Reading the interface of a minibinder against a DUF1330 protein

The target is a DUF1330 domain-containing protein from Alphaproteobacteria, and the binder is a small helical protein of 64 residues. All structures and binding effects described here come from computation, and none has been measured in a laboratory.

Target: MPTYIVGDIHISDPASYQAHLPRALATIARFGGRVVAGGGKIDLLEGDPMPERVFIIEFPTADAARRWYQSDDYQEALKTRLSASHGRVFLIEGNEISGAVPVAGLDAGKH

Starting design: SNLEWDILMILIRALRAGSMELAVKSFEKWLKKQKPKDRKRLRKMFKKHFKIMFAEEIKRRRAQ

Structure prediction before any mutation:
Amino acid sequence: MPTYIVGDIHISDPASYQAHLPRALATIARFGGRVVAGGGKIDLLEGDPMPERVFIIEFPTADAARRWYQSDDYQEALKTRLSASHGRVFLIEGNEISGAVPVAGLDAGKH
Amino acid sequence: SNLEWDILMILIRALRAGSMELAVKSFEKWLKKQKPKDRKRLRKMFKKHFKIMFAEEIKRRRAQ
Repeated sequence: MPTYIVGDIHISDPASYQAHLPRALATIARFGGRVVAGGGKIDLLEGDPMPERVFIIEFPTADAARRWYQSDDYQEALKTRLSASHGRVFLIEGNEISGAVPVAGLDAGKH
Repeated sequence: SNLEWDILMILIRALRAGSMELAVKSFEKWLKKQKPKDRKRLRKMFKKHFKIMFAEEIKRRRAQ
């Protein structure tokens, strides 16, 4: 079941924030994560306030996401991010669409 | 900057694939689309981030 790390943060020190990214991104890759969104344009469709920085990282499982977050290597990079930003980062488990109709001659249940 | 972010996205995709060669090939292809005046700076930035992001792969190859 895919799992998503979602961040909604405000950057107080842009130089330090940029400096932590290579280390953080390397740890994401090591635990099988991929960046789904980050740094792109945000269009606020409803509500307030306008988000400043949003990122979405997909991991193959909740265990992989938790092991990544708790890893020594990520926690070291996290120190820099926390000194350079504030906000919220949370984990949300994705939905599996059950009952997808198999097409004849295809391997149902493989994604 | 957006250019630095593009370099980081090239690197993370290559790292997930476990391929230093993909990182270099993808970067060089992307670099050809950039302004000539920026290319020296962008190569320096790529090399810096590559060294950080592929540190464990570099270490592993040296241990062989």

The starting design lays its first and third helices against a target helix and the loop and strand beyond it. From the first, the binder's W5, L8, M9, I12 and L15 cover a mostly nonpolar patch around the target's L21, L25, A29 and V35, with polar contacts from E4 and R16 at either end. From the third, H49, I52 and M53 gather around the target's P22. Each variant is made from the best design so far, called the baseline, and compared with it. Mutated positions always belong to the binder.

Variant 1. The mutations are M to V at position 9 and M to K at position 53. M9 rests on the target's L25 and V35, and M53 on P22, L25 and A26. The pair is predicted to diminish binding sharply, and no reliable pose emerges. Valine may be too short, or lysine's charge may suit the nonpolar patch poorly.

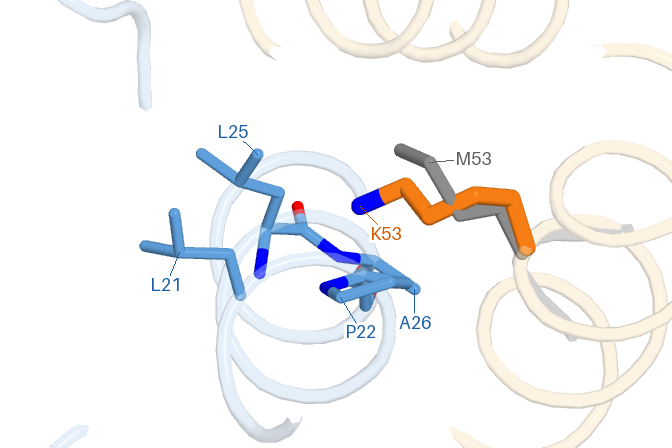
M53K, laid onto the earlier design's pose near the target's L21, P22, L25 and A26, with the old side chain gray, the new one orange and target residues blue. Only one of the repeated predictions is pictured each time, with dashes for its possible hydrogen bonds; the description keeps to bonds found in a majority of the models.

Variant 2. R becomes E at position 13, and A becomes S at position 55. Neither original residue has a steady hold on the target. The modelled interaction gets stronger, making this the baseline. E13 grazes the target's R34 and S55 its R30. R30 also gains a salt bridge with the binder's E57, packing from E56 and a hydrogen bond to the backbone of M53, though R16 loses its bond to the target's G32. Swapping positive for negative charge near arginines plausibly helps, but either mutation could be responsible.

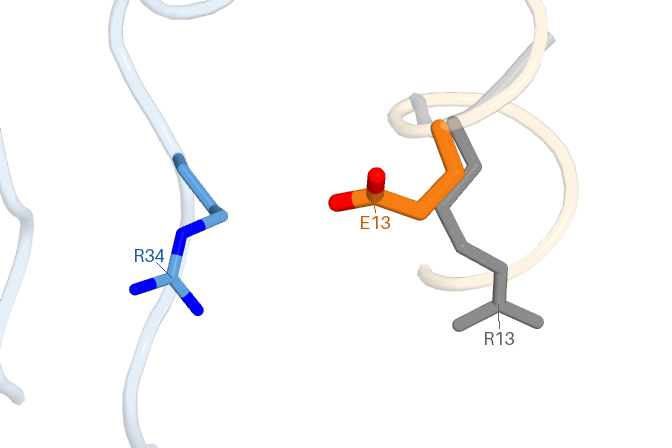
R13E beside the target's R34.

Variant 3. The one mutation is M to F at position 53, where methionine covers the target's P22, L25 and A26. The predicted effect is strongly negative. Phenylalanine keeps the same neighbors, but the binder's E57 loses its salt bridge to R30. A rigid ring may shift the third helix where flexible methionine adapts.

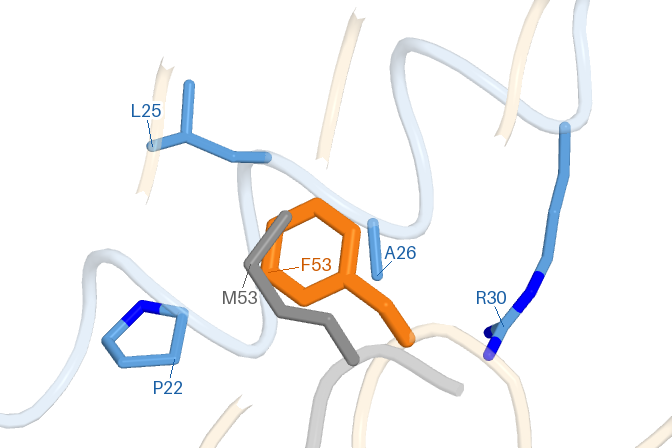
M53F with the target's P22, L25, A26 and R30.

Variant 4. Here E changes to S at position 4, replacing a glutamate that packs against and hydrogen-bonds to the target's Q18. This is predicted to be tolerated, with no clear gain, so the baseline stays. Serine keeps the hydrogen bond, suggesting that glutamate's length and charge are dispensable.

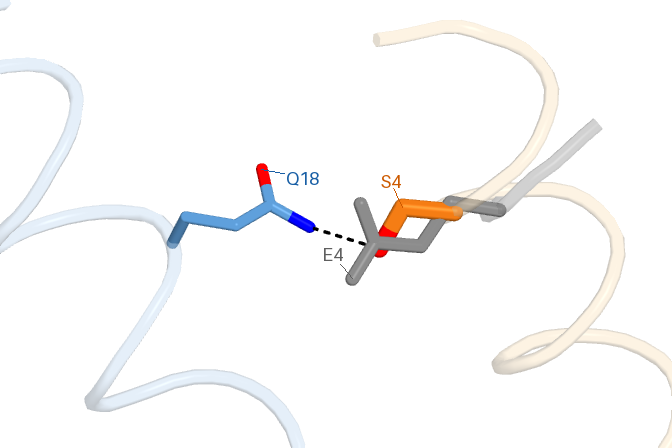
E4S beside the target's Q18.

Variant 5. H becomes N at position 49, where histidine leans on the target's P22. The mutation is predicted to boost binding and is carried forward. Asparagine only brushes P22, so the contacts do not explain the gain, though a smaller side chain might let the helix settle more comfortably.

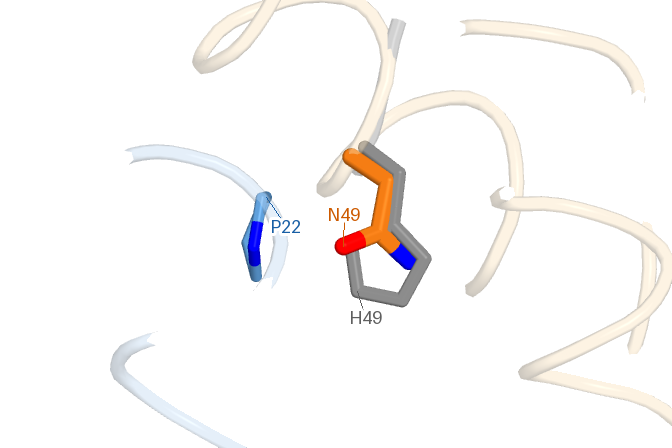
H49N beside the target's P22.

Variant 6. This pairs E to Y at position 4 with R to D at position 16. E4 contacts the target's Q18, while in this baseline R16 lies against A29 and R34 and hydrogen-bonds to the backbone of G32 and G33. The modelled interaction gets much weaker, with no dependable pose. Aspartate cannot donate hydrogen bonds as arginine does, which is a likely cause, although the bulky tyrosine may contribute.

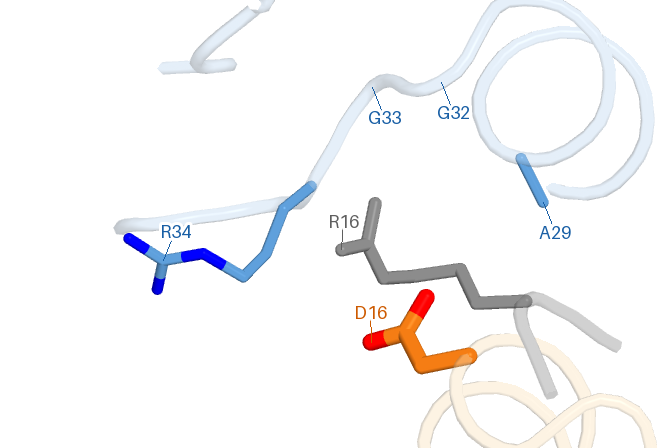
R16D with the target's A29, G32, G33 and R34.

Variant 7. M changes to I at position 9, and I to R at position 12. Both original residues touch the target's L25, with M9 also reaching V35 and I12 reaching I28. The combination is predicted to be very damaging, and the binder's placement becomes uncertain. Arginine may crowd a nonpolar spot, and branched isoleucine may lack methionine's reach.

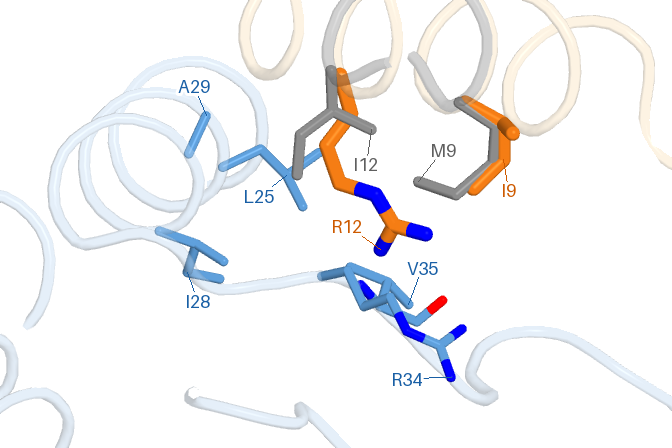
I12R and M9I, laid onto the earlier design's pose, with the target's L25, I28, A29, R34 and V35.

Variant 8. The mutations are D to E at position 6 and A to K at position 17, neither of which steadily touches the target. Predicted binding is essentially unchanged, and the baseline stands. The new side chains also stay clear of the target. The binder's E4 loses its hydrogen bond to Q18, hinting that this bond matters little.

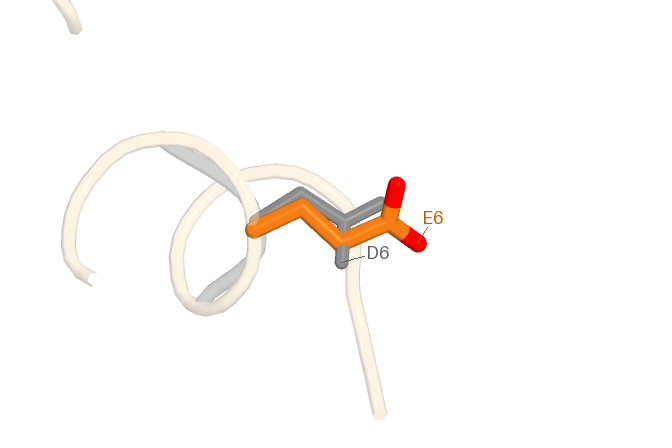
D6E, with no target residue close enough to be drawn.

Variant 9. S becomes D at position 1, and L becomes H at position 15. S1 only skims the target's Q18, whereas L15 sits on A26 and A29. The pair is expected to hurt badly, and no trustworthy pose is found. Histidine is the likelier culprit, since alanines offer a polar ring no side-chain partner.

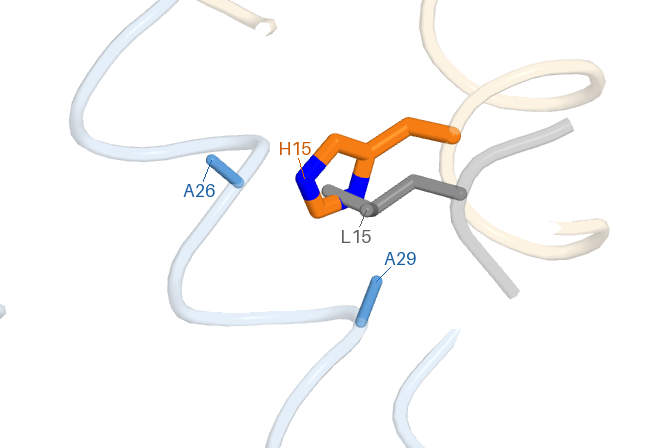
L15H with the target's A26 and A29.

Variant 10. This combines M to Q at position 9 with N to L at position 49. M9 spans the target's L25 and V35, and N49 lightly meets P22. The predicted effect is negative and large. The new glutamine leaves L25 and scarcely reaches V35, while leucine packs against P22 and the binder's I52 loses touch with R23. Lost nonpolar contact at 9 and added bulk at 49 could both matter.

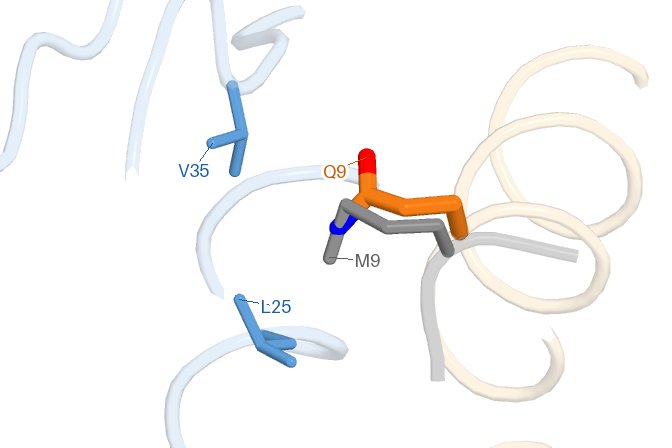
M9Q with the target's L25 and V35.

Variant 11. S changes to E at position 1, near the target's Q18, and R changes to Y at position 16, against A29, G32, G33 and R34. The modelled interaction gets weaker. E1 finds no steady partner. Y16 keeps A29 and the hydrogen bond to G33 but gives up G32 and R34, so tyrosine seems only a partial substitute for arginine.

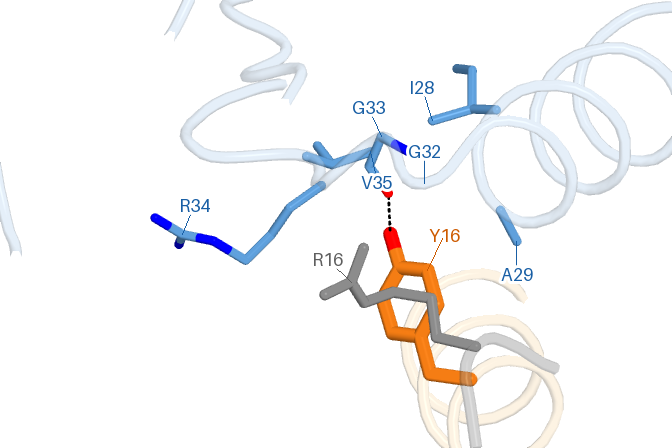
R16Y with the target's I28, A29, G32, G33, R34 and V35.

Variant 12. The mutations are S to T at position 1, at the fringe by the target's Q18, and M to H at position 9, on L25 and V35. They are predicted to diminish binding greatly. T1 makes no steady contact, H9 only grazes V35 and G38, and the binder's W5 loses its hydrogen bond to the G38 backbone. Every replacement of M9 has come with a large predicted loss, pointing to a need for its flexible nonpolar chain, though none is tested alone.

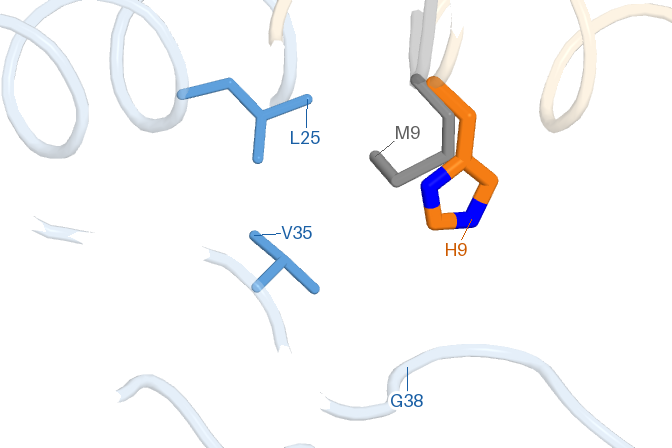
M9H with the target's L25, V35 and G38.

Variant 13. N becomes Q at position 49, where asparagine just reaches the target's P22. This is expected to hurt. Glutamine makes the same faint contact, leaving the cause unclear, but the result agrees with histidine's in suggesting a preference for a short side chain.

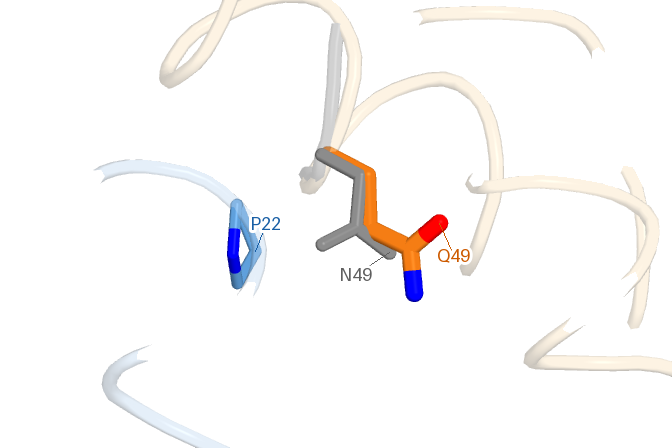
N49Q beside the target's P22.

Variant 14. E changes to Q at position 4, and L to Y at position 8. E4 contacts the target's Q18, and L8 nestles among L21, P22 and L25. The predicted effect is negative. Y8 hydrogen-bonds to Q18 in place of residue 4 but leaves P22. The binder's W5 loses its bond to G38 and M9 slips off L25, suggesting that the larger ring displaces its neighbors.

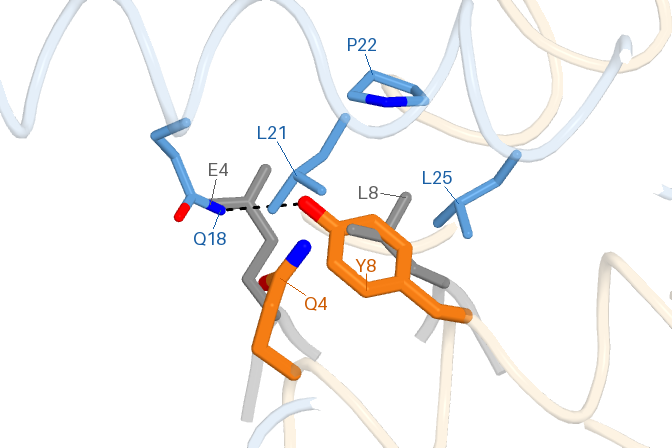
L8Y and E4Q with the target's Q18, L21, P22 and L25.

Variant 15. I becomes S at position 12, and R becomes A at position 61. I12 packs against the target's L25 and I28, while R61 has no steady partner. The pair is predicted to be advantageous and becomes the baseline. S12 only brushes L25 and A29, and A61 stays clear. The binder's W5 now reaches V35, L15 reaches R30, and R16 packs on G32 while losing its bond to G33. A small residue may let the helix sit closer, or shedding positive charge may suit this arginine-rich surface.

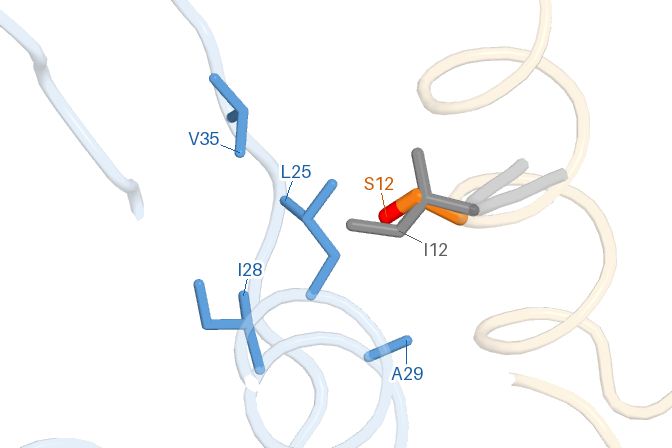
I12S with the target's L25, I28, A29 and V35.

Variant 16. E changes to D at both position 56 and position 57. E56 lies against the target's R30, and E57 forms a salt bridge with it. These mutations are predicted to diminish binding. D56 hardly reaches R30, and D57 loses it. With charge unchanged, the shorter reach is the likely cause.

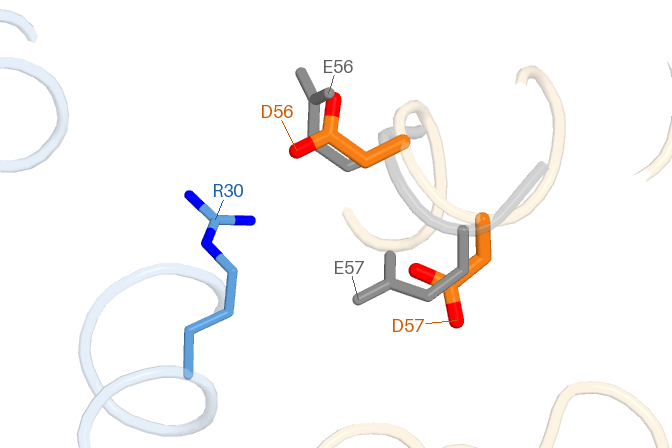
E56D and E57D with the target's R30.

Variant 17. The mutations are L to T at position 8, on the target's L21, P22 and L25, and E to V at position 57, paired with R30. The modelled interaction gets far weaker. T8 keeps only a trace of contact with L25, V57 has no steady partner, and R30 also parts from the binder's L15, M53 and E56. Both the nonpolar patch and the charged contact appear to suffer.

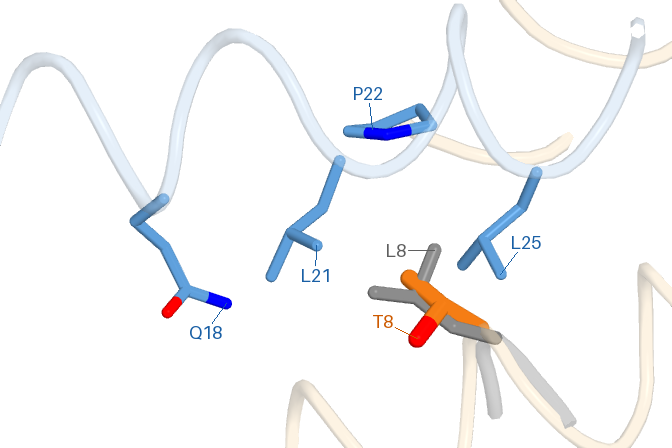
L8T with the target's Q18, L21, P22 and L25.

The best design overall is variant 15, which carries I to S at position 12, R to E at 13, H to N at 49, A to S at 55 and R to A at 61. It is predicted to bind far better than the starting design, and its interface is modelled with confidence.

Final design: SNLEWDILMILSEALRAGSMELAVKSFEKWLKKQKPKDRKRLRKMFKKNFKIMFSEEIKRARAQ

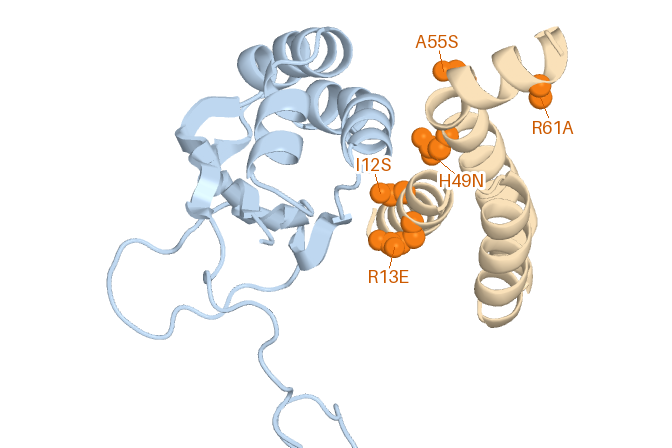
The final complex, with the target pale blue, the binder pale orange and side chains that differ from the start as orange spheres.

The predictions favor well-fitted nonpolar side chains over the target's patch from L21 to V35: leucine at binder positions 8 and 15, and flexible methionine at 9 and 53. W5 and I52, never mutated, flank these, with W5 also hydrogen-bonding to the target's G38 backbone. At the edges, the predictions favor arginine at 16 against the G32 and G33 loop, glutamate at 13 near R34, and glutamates at 56 and 57 long enough to reach R30. Small polar residues suit 49 and apparently 12, while 4, 6 and 17 allow some change. Since most mutations come in pairs, many of these preferences are inferred. The changes to avoid, by these predictions, are charged or polar replacements at 8, 9, 15 and 53, branched ones at 9, aromatic rings at 8 and 53, and shortening or removing the acids that meet R30.